Engineer: The target is the ferrous iron transporter FeoA-like domain-containing protein from Pirellulaceae.

Target sequence: MFPDIPLNMVQPGSVVRISQVVGGQDDVKRMAEMGLQTGTEVEMLQSGSPCIVRVGQSKLCFRQSDVLNILVSTD

Starting antibody Fv, numbered sequentially along each chain: VH: EVTLKESGPALVKPTQTLTLTCTFSGFSLSYATVDVGWIRQPPGKALEWLANINWRDKKYYNPSLKNRLTISKDTSKNQVVLTMTNMDPVDTATYYCARELDFAFDVWGQGTMVTVSS VL: DIQMTQSPSSLSASVGDRVTITCLASEDISFLLAWYQQKPGKAPKLLIYAADFLQSGVPSRFSGSGSGTDYTLTISSLQPEDFATYYCQQSYDQKYTFGGGTKVEIK

Computed backbone of the complex, before any changes:
Amino acid sequence: MFPDIPLNMVQPGSVVRISQVVGGQDDVKRMAEMGLQTGTEVEMLQSGSPCIVRVGQSKLCFRQSDVLNILVSTD
Amino acid sequence: EVTLKESGPALVKPTQTLTLTCTFSGFSLSYATVDVGWIRQPPGKALEWLANINWRDKKYYNPSLKNRLTISKDTSKNQVVLTMTNMDPVDTATYYCARELDFAFDVWGQGTMVTVSS
Amino acid sequence: DIQMTQSPSSLSASVGDRVTITCLASEDISFLLAWYQQKPGKAPKLLIYAADFLQSGVPSRFSGSGSGTDYTLTISSLQPEDFATYYCQQSYDQKYTFGGGTKVEIK
Repeated sequence: MFPDIPLNMVQPGSVVRISQVVGGQDDVKRMAEMGLQTGTEVEMLQSGSPCIVRVGQSKLCFRQSDVLNILVSTD
Repeated sequence: EVTLKESGPALVKPTQTLTLTCTFSGFSLSYATVDVGWIRQPPGKALEWLANINWRDKKYYNPSLKNRLTISKDTSKNQVVLTMTNMDPVDTATYYCARELDFAFDVWGQGTMVTVSS
Repeated sequence: DIQMTQSPSSLSASVGDRVTITCLASEDISFLLAWYQQKPGKAPKLLIYAADFLQSGVPSRFSGSGSGTDYTLTISSLQPEDFATYYCQQSYDQKYTFGGGTKVEIK
């Protein structure tokens, strides 16, 4: 069992699962509206700024500072 | 489905202040976070970005129009408002509001034409 | 401030042609580039975001490419409905700068 890591540390090509969105209620609400909530499976496409991930059939684009609040499990 | 609609005066005299309202349908600013921008287009000319307001109420303005623009949200009315002071005939344009997602404007209003003349 | 130079300003093409439009940024914008289509009297329509991601409902003949300062929109086989003006837009510096536009006309 490995500790959760920030999404921005995931290598491109990896598929991970969101374990927690850390932040204020507006941050958590914003991420959930974009489809990023606990249990969501994401594929890392590009780390850094911008950070780009795939969720289902959609690709989502973030500034690096926005993804520091998202923790994932690699299990 | 999300839609946006601009409203405001069609005619403004030079030096007057323009106030434009963008009204959302298909979701609520009270329950959702949303980023909104304003863009204008003079007849026959290119698009020009004016201002954005993000979900944290942070505001960004075109530096060439700084001091003339104010953007705000009114979540109780489901609206975003743009105010532009000291209007001049060169400000004659179609004004659009648009939703910003993934650093691009994915949903646009139909636009409202504003003419500035005596 | 980041400057966007779009070229060409206009072009003439026939149905079936491959069309390429370019945008140059004055500094690295790290894939934060969008492409829009606009027809006369209509609002712009988003085609491509994040340099190469096709917006939902946009035909696959549209594609985007590029990195750093140089970005390209390609229409692989031009259709009658594609005669329009195209704009690029960067968002890297939290300011949304549009290119000057490219008008695609019937030859």

Analyst: The structures and binding effects here are a prediction model's best guesses, and none is a measurement.

Engineer: What happens with heavy-chain Trp55Glu and light-chain Ser91Asn/Tyr92Trp?

Analyst: This mutant is expected to be a weaker binder than the start. Heavy-chain Trp55 lies against target Arg30, while the original light-chain residues only graze target Arg63. Losing that tryptophan ring may matter, but the mutant's pose is too uncertain to tell.

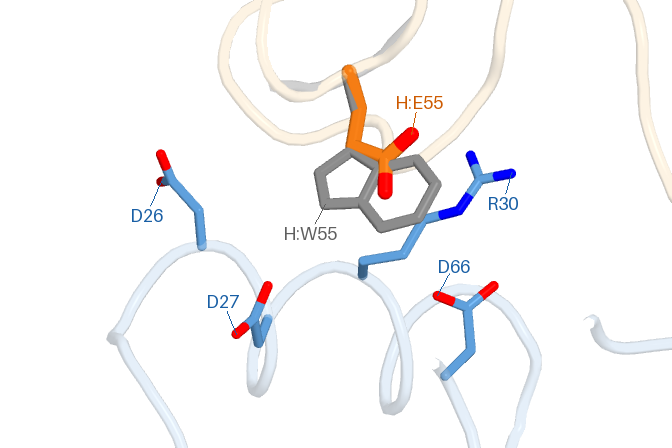
Heavy-chain Trp55Glu overlaid on the earlier pose, with the old side chain gray, the new one orange, and target Asp26, Asp27 and Arg30 blue. Throughout, dashed lines are the polar contacts of just the one model drawn; the text follows the consensus of the predictions, so the two can differ.

Engineer: And heavy-chain Thr33Arg/Phe103Asp?

Analyst: Weaker binding is expected again. Heavy-chain Thr33 touches target Arg30 and hydrogen-bonds to Glu33, and heavy-chain Phe103 covers target Cys61, Phe62 and Arg63. Charges may suit these close contacts poorly, though the mutant cannot be placed reliably.

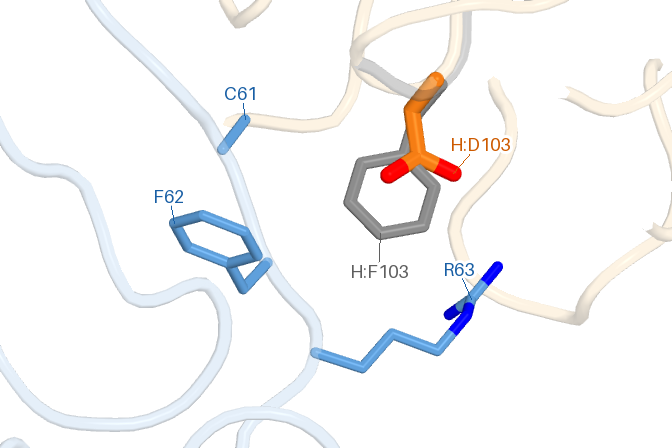
Heavy-chain Phe103Asp overlaid on the earlier pose beside target Cys61, Phe62 and Arg63.

Engineer: What about heavy-chain Phe103Asn with light-chain Tyr49Trp?

Analyst: It is expected to be a weaker binder, so the start remains the running best. The swaps remove the phenyl ring and the tyrosine that hydrogen-bonds to target Lys59's backbone. Without a dependable pose, either could be responsible.

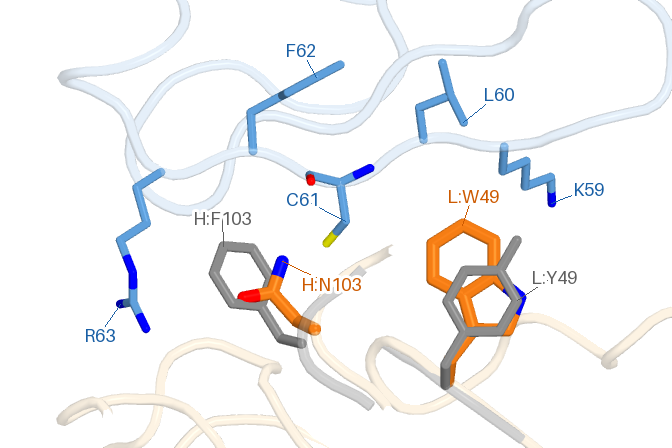
Heavy-chain Phe103Asn and light-chain Tyr49Trp overlaid on the earlier pose along target Lys59 to Arg63.

Engineer: How does heavy-chain Trp55Tyr with light-chain Phe53Thr fare?

Analyst: Expected to be a stronger binder, it becomes the running best. The tyrosine keeps the contact with target Arg30, reaches Asp26 and hydrogen-bonds to Asp27, so a ring with a hydroxyl seems to suit this charged helix. The threonine gives up packing against target Ile52 and only brushes Lys59. Neither swap is tested alone.

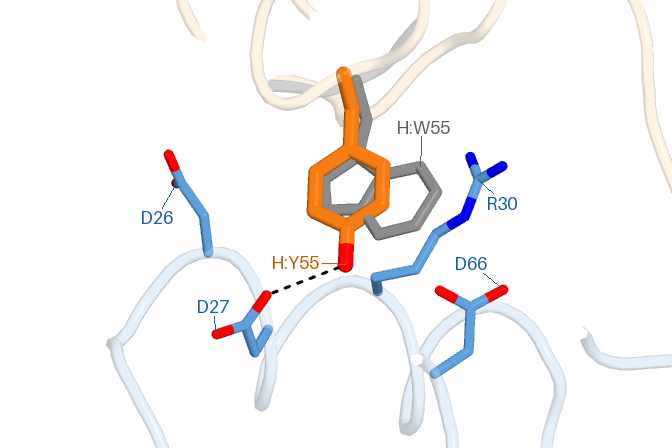
Heavy-chain Trp55Tyr beside target Asp26, Asp27 and Arg30.

Engineer: What of heavy-chain Ala32Leu/Tyr55Arg?

Analyst: A much weaker binder is expected, with no trustworthy pose. The arginine gives up the tyrosine's ring and might repel target Arg30. The leucine adds bulk where alanine just skims target Lys29 and Glu33.

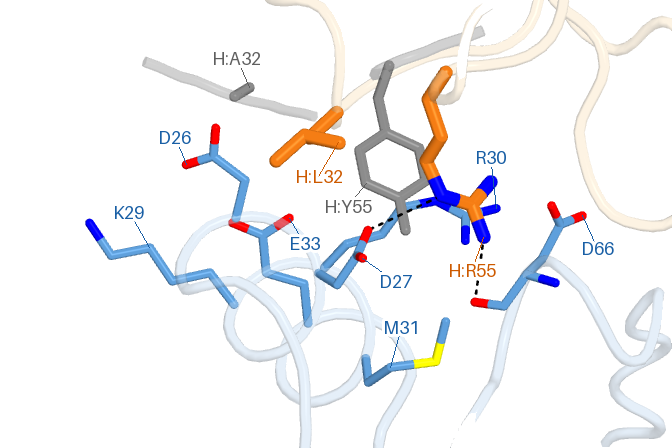
Heavy-chain Ala32Leu/Tyr55Arg near target Asp27, Lys29, Arg30 and Glu33.

Engineer: And light-chain Asp52Glu/Tyr92Lys?

Analyst: This too is expected to bind far more weakly. Light-chain Asp52 forms a salt bridge with target Lys59, and light-chain Tyr92's backbone bonds to target Arg63. A longer acid could strain the bridge, and lysine could repel the arginine, but the new geometry is unresolved.

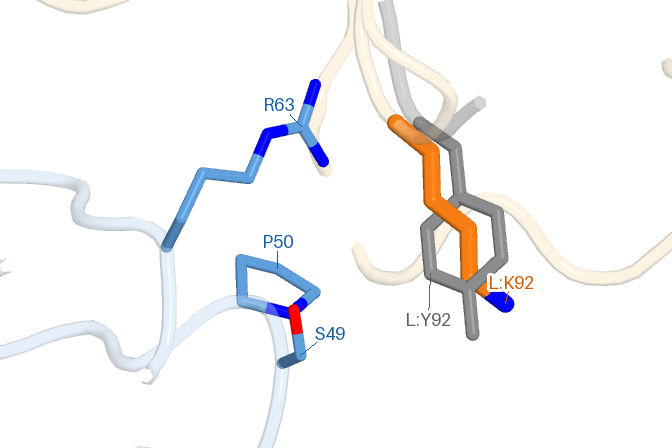
Light-chain Tyr92Lys overlaid on the earlier pose near target Ser49, Pro50 and Arg63.

Engineer: What comes of heavy-chain Asp102Asn with light-chain Tyr92His?

Analyst: The mutant is expected to be a stronger binder, and both swaps carry forward. The asparagine keeps the contact with target Leu60 and the bond to Cys61's backbone, and now also rests against Cys61. A neutral amide plausibly suits that uncharged patch. The histidine loses the bond to target Arg63, while heavy-chain Arg56 gains a salt bridge to target Asp66 and heavy-chain Leu101 meets target Met34.

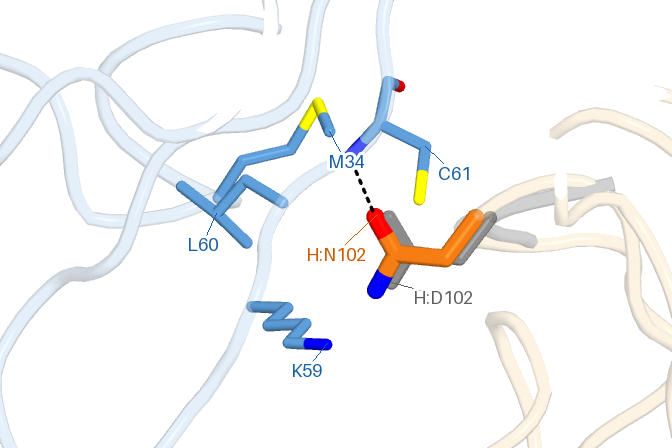
Heavy-chain Asp102Asn beside target Met34, Leu60 and Cys61.

Engineer: How about heavy-chain Leu101Tyr with light-chain His92Tyr?

Analyst: Stronger binding is expected, making this the running best. Heavy-chain Tyr101 stays against target Met34, and rings generally pair well with methionine. The restored light-chain Tyr92 lies on target Pro50 and regains its backbone bond to Arg63. Either swap could account for the gain.

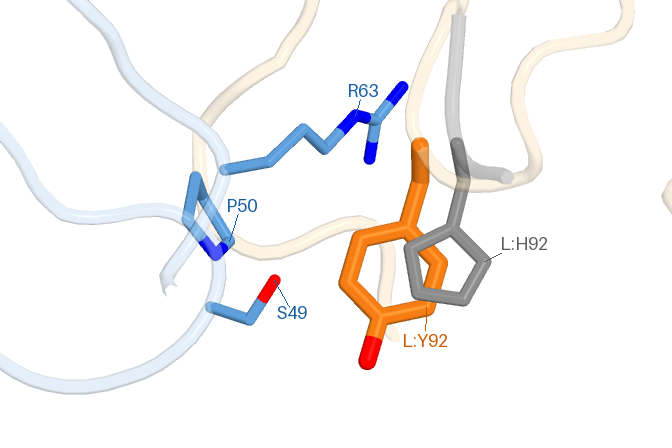
Light-chain His92Tyr beside target Ser49, Pro50 and Arg63.

Engineer: And heavy-chain Ala32Asp/Val34Leu/Glu100Leu?

Analyst: That one is expected to be a weaker binder. The new aspartate sits near target Asp26, where like charges probably repel, and neither leucine keeps its predecessor's faint contact with target Arg30. Backbone bonds from heavy-chain Tyr31 and Thr33 to target Lys29 and Glu33 also disappear.

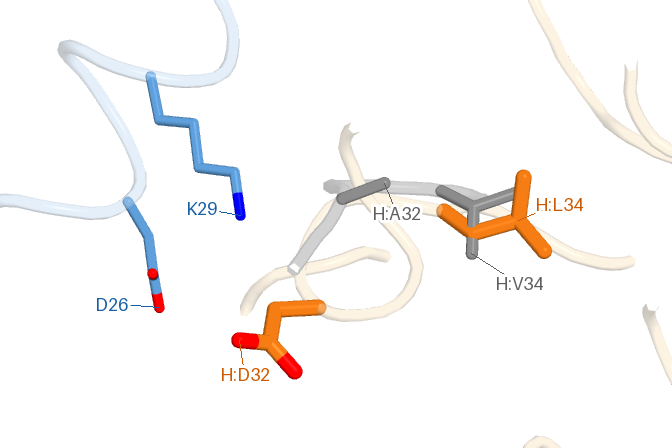
Heavy-chain Ala32Asp/Val34Leu near target Asp26 and Lys29, with the old binder overlaid on the new pose.

Engineer: What does heavy-chain Tyr31Ala/Tyr55Val do?

Analyst: Expected binding falls sharply. The alanine loses the backbone bond to target Lys29, and the valine reaches target Arg30 but not Asp26 or Asp27. Heavy-chain Thr33 also loses its bonds to target Glu33, suggesting a looser hold along the helix.

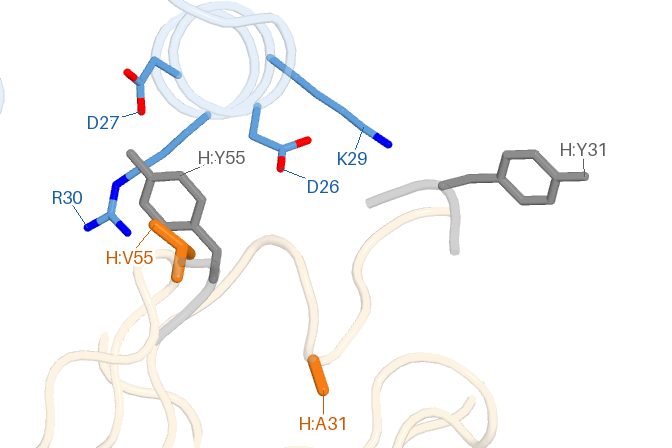
Heavy-chain Tyr31Ala/Tyr55Val near target Asp26, Asp27, Lys29 and Arg30.

Engineer: What about heavy-chain Tyr31Thr with light-chain Ser91Leu/Gln94Asp?

Analyst: This is expected to be a stronger binder and takes over as the running best. The threonine and leucine retain backbone bonds to target Lys29 and Arg63, respectively. The aspartate touches Arg63 less than glutamine does, though its charge is complementary. The contacts do not explain the gain.

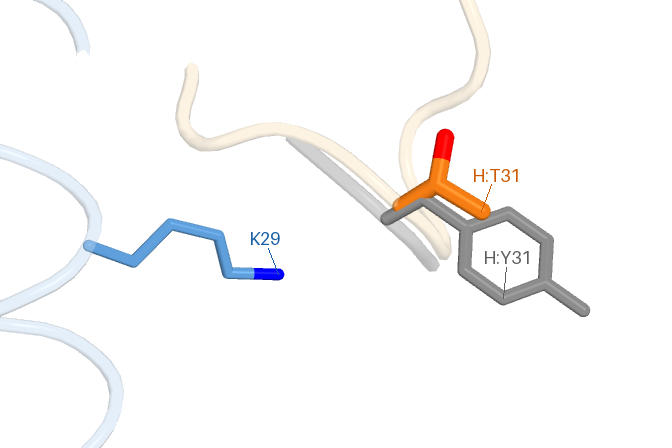
Heavy-chain Tyr31Thr beside target Lys29.

Engineer: And heavy-chain Arg56Lys with light-chain Ser30Thr?

Analyst: A weaker binder is the expectation. The lysine preserves the salt bridge to target Asp27, but the threonine loses serine's hydrogen bond to target Gln46, and light-chain Tyr92 comes off target Pro50. The added methyl may disturb this corner.

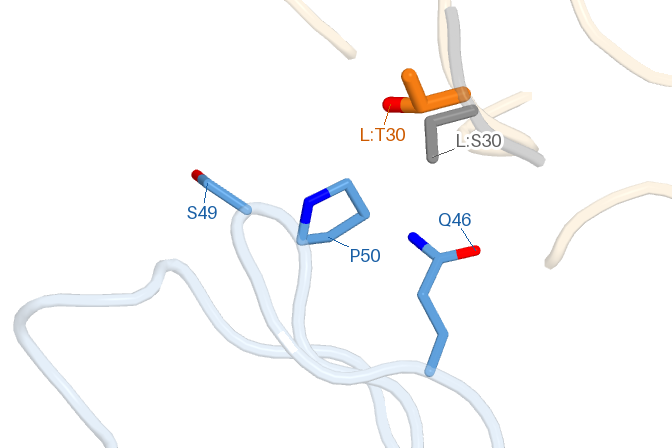
Light-chain Ser30Thr beside target Gln46, Ser49 and Pro50.

Engineer: How does heavy-chain Tyr55Ala with light-chain Ala50Leu compare?

Analyst: It is expected to be a far weaker binder. The new alanine scarcely reaches target Arg30 and loses Asp26 and Asp27. The leucine keeps target Lys59 and adds Cys61, but heavy-chain Phe103 leaves target Phe62. Both the missing ring and crowding may contribute.

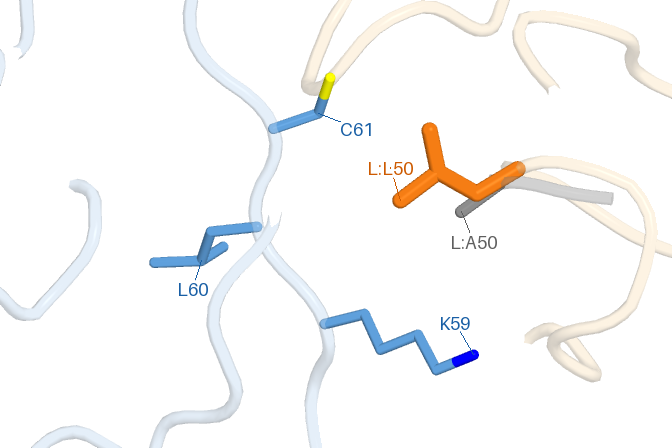
Light-chain Ala50Leu beside target Lys59, Leu60 and Cys61.

Engineer: And heavy-chain Tyr55His with light-chain Thr53Ala?

Analyst: Expected binding is about the same, so the running best stays. The histidine holds target Arg30 without Asp26 or Asp27, while the alanine settles closer to target Lys59. Perhaps a ring against Arg30 matters more than the hydrogen bond, or perhaps the swaps offset each other.

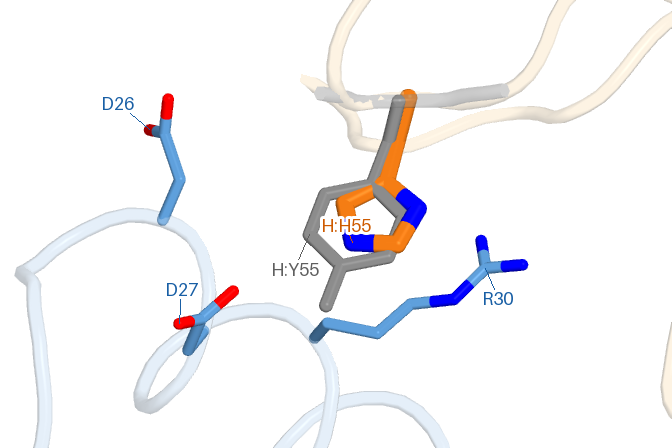
Heavy-chain Tyr55His beside target Asp26, Asp27 and Arg30.

Engineer: What of heavy-chain Thr33Gly/Asn102Gly with light-chain Leu91Ser?

Analyst: A much weaker binder is expected, and the pose shifts. The glycines lose hydrogen bonds to target Arg30, Glu33, Lys59 and Cys61, and the serine loses target Arg63. Heavy-chain Asp35 switches its salt bridge from target Arg30 to Arg63, suggesting that the removed side chains help position the antibody.

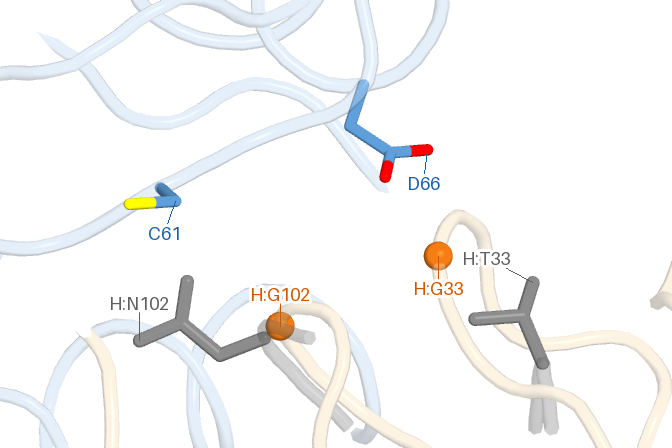
Heavy-chain Thr33Gly/Asn102Gly near target Cys61 and Asp66, with the old binder overlaid on the new pose.

Engineer: How about heavy-chain Tyr101Leu/Phe103Trp with light-chain Thr53Tyr?

Analyst: Binding is expected to be far weaker. The leucine loses target Met34, while the tryptophan keeps phenylalanine's partners. The new tyrosine meets target Ile52 and Lys59, but light-chain Phe31 and Tyr49 lose packing there, so it may merely displace its neighbors.

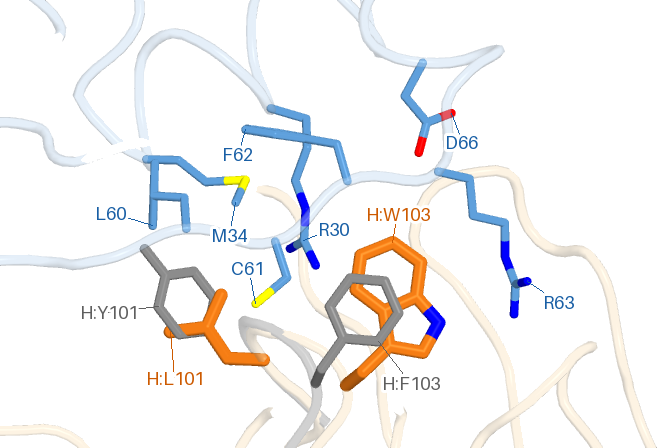
Heavy-chain Tyr101Leu/Phe103Trp near target Met34, Cys61, Phe62 and Arg63.

Engineer: And heavy-chain Tyr101Leu/Asn102Asp?

Analyst: This mutant is also expected to be a much weaker binder. The leucine again loses target Met34. The aspartate picks up that contact but drops the bond to target Lys59's backbone, and its charge is probably costly among nonpolar side chains.

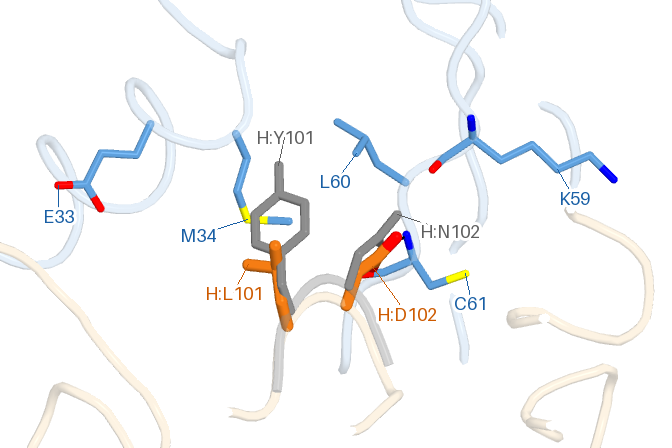
Heavy-chain Tyr101Leu/Asn102Asp near target Met34, Lys59, Leu60 and Cys61.

Engineer: What happens with heavy-chain Phe103Ile/Ala104Thr and light-chain Leu32Phe?

Analyst: It is expected to be a weaker binder. The isoleucine and new phenylalanine keep their predecessors' partners, and the threonine, like alanine, makes no lasting contact. Light-chain Phe31 and Ala50 lose target Ile52 and Lys59, respectively, which hints at a poorer fit nearby.

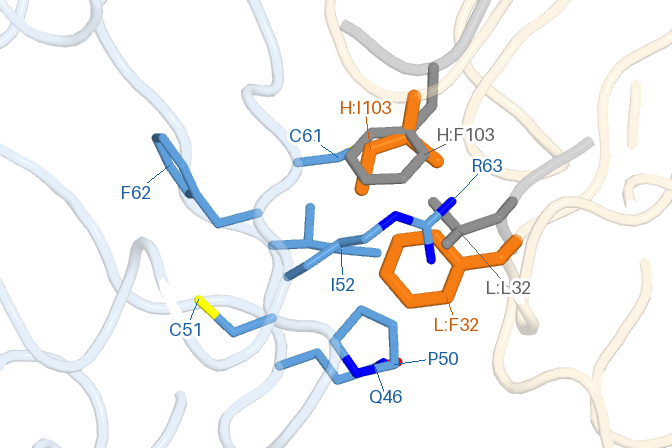
Heavy-chain Phe103Ile and light-chain Leu32Phe near target Pro50, Cys61, Phe62 and Arg63.

Engineer: Which design comes out best overall?

Analyst: The one with heavy-chain Tyr31Thr/Trp55Tyr/Leu101Tyr/Asp102Asn and light-chain Phe53Thr/Ser91Leu/Gln94Asp. It is expected to be a far stronger binder than the start, with a confidently modelled interface.

Its sequence: VH: EVTLKESGPALVKPTQTLTLTCTFSGFSLSTATVDVGWIRQPPGKALEWLANINYRDKKYYNPSLKNRLTISKDTSKNQVVLTMTNMDPVDTATYYCAREYNFAFDVWGQGTMVTVSS VL: DIQMTQSPSSLSASVGDRVTITCLASEDISFLLAWYQQKPGKAPKLLIYAADTLQSGVPSRFSGSGSGTDYTLTISSLQPEDFATYYCQQLYDDKYTFGGGTKVEIK

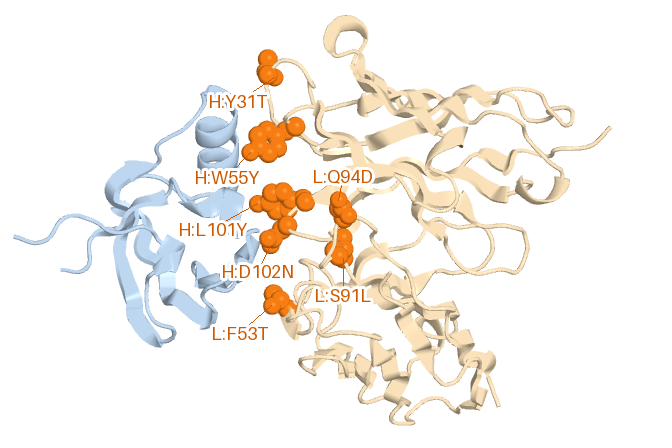
The final complex, with the target pale blue, the binder pale orange and side chains that differ from the start as orange spheres.

Engineer: What does this target want from a binder?

Analyst: Because the swaps come in groups, each preference is an inference. Along the target helix from Asp26 to Met34, the predictions favor a ring at heavy-chain position 55, either tyrosine or perhaps histidine, hydrogen bonding from heavy-chain Thr33, and heavy-chain Tyr101 against the methionine. Heavy-chain Asp35 and Arg56 supply opposite charges for target Arg30 and Asp27.

Along target Lys59 to Arg63, they favor neutral heavy-chain Asn102 bonding to the backbone, heavy-chain Phe103 for packing, and light-chain Asp52 opposite the lysine. Around target Gln46 and Pro50, they favor small, polar light-chain Ser30 with light-chain Phe31, Leu32 and Tyr92.

They disfavor small or charged residues at heavy-chain position 55, acids near target Asp26 or Cys61, glycine in place of hydrogen-bonding side chains, and extra bulk that costs neighbors their contacts.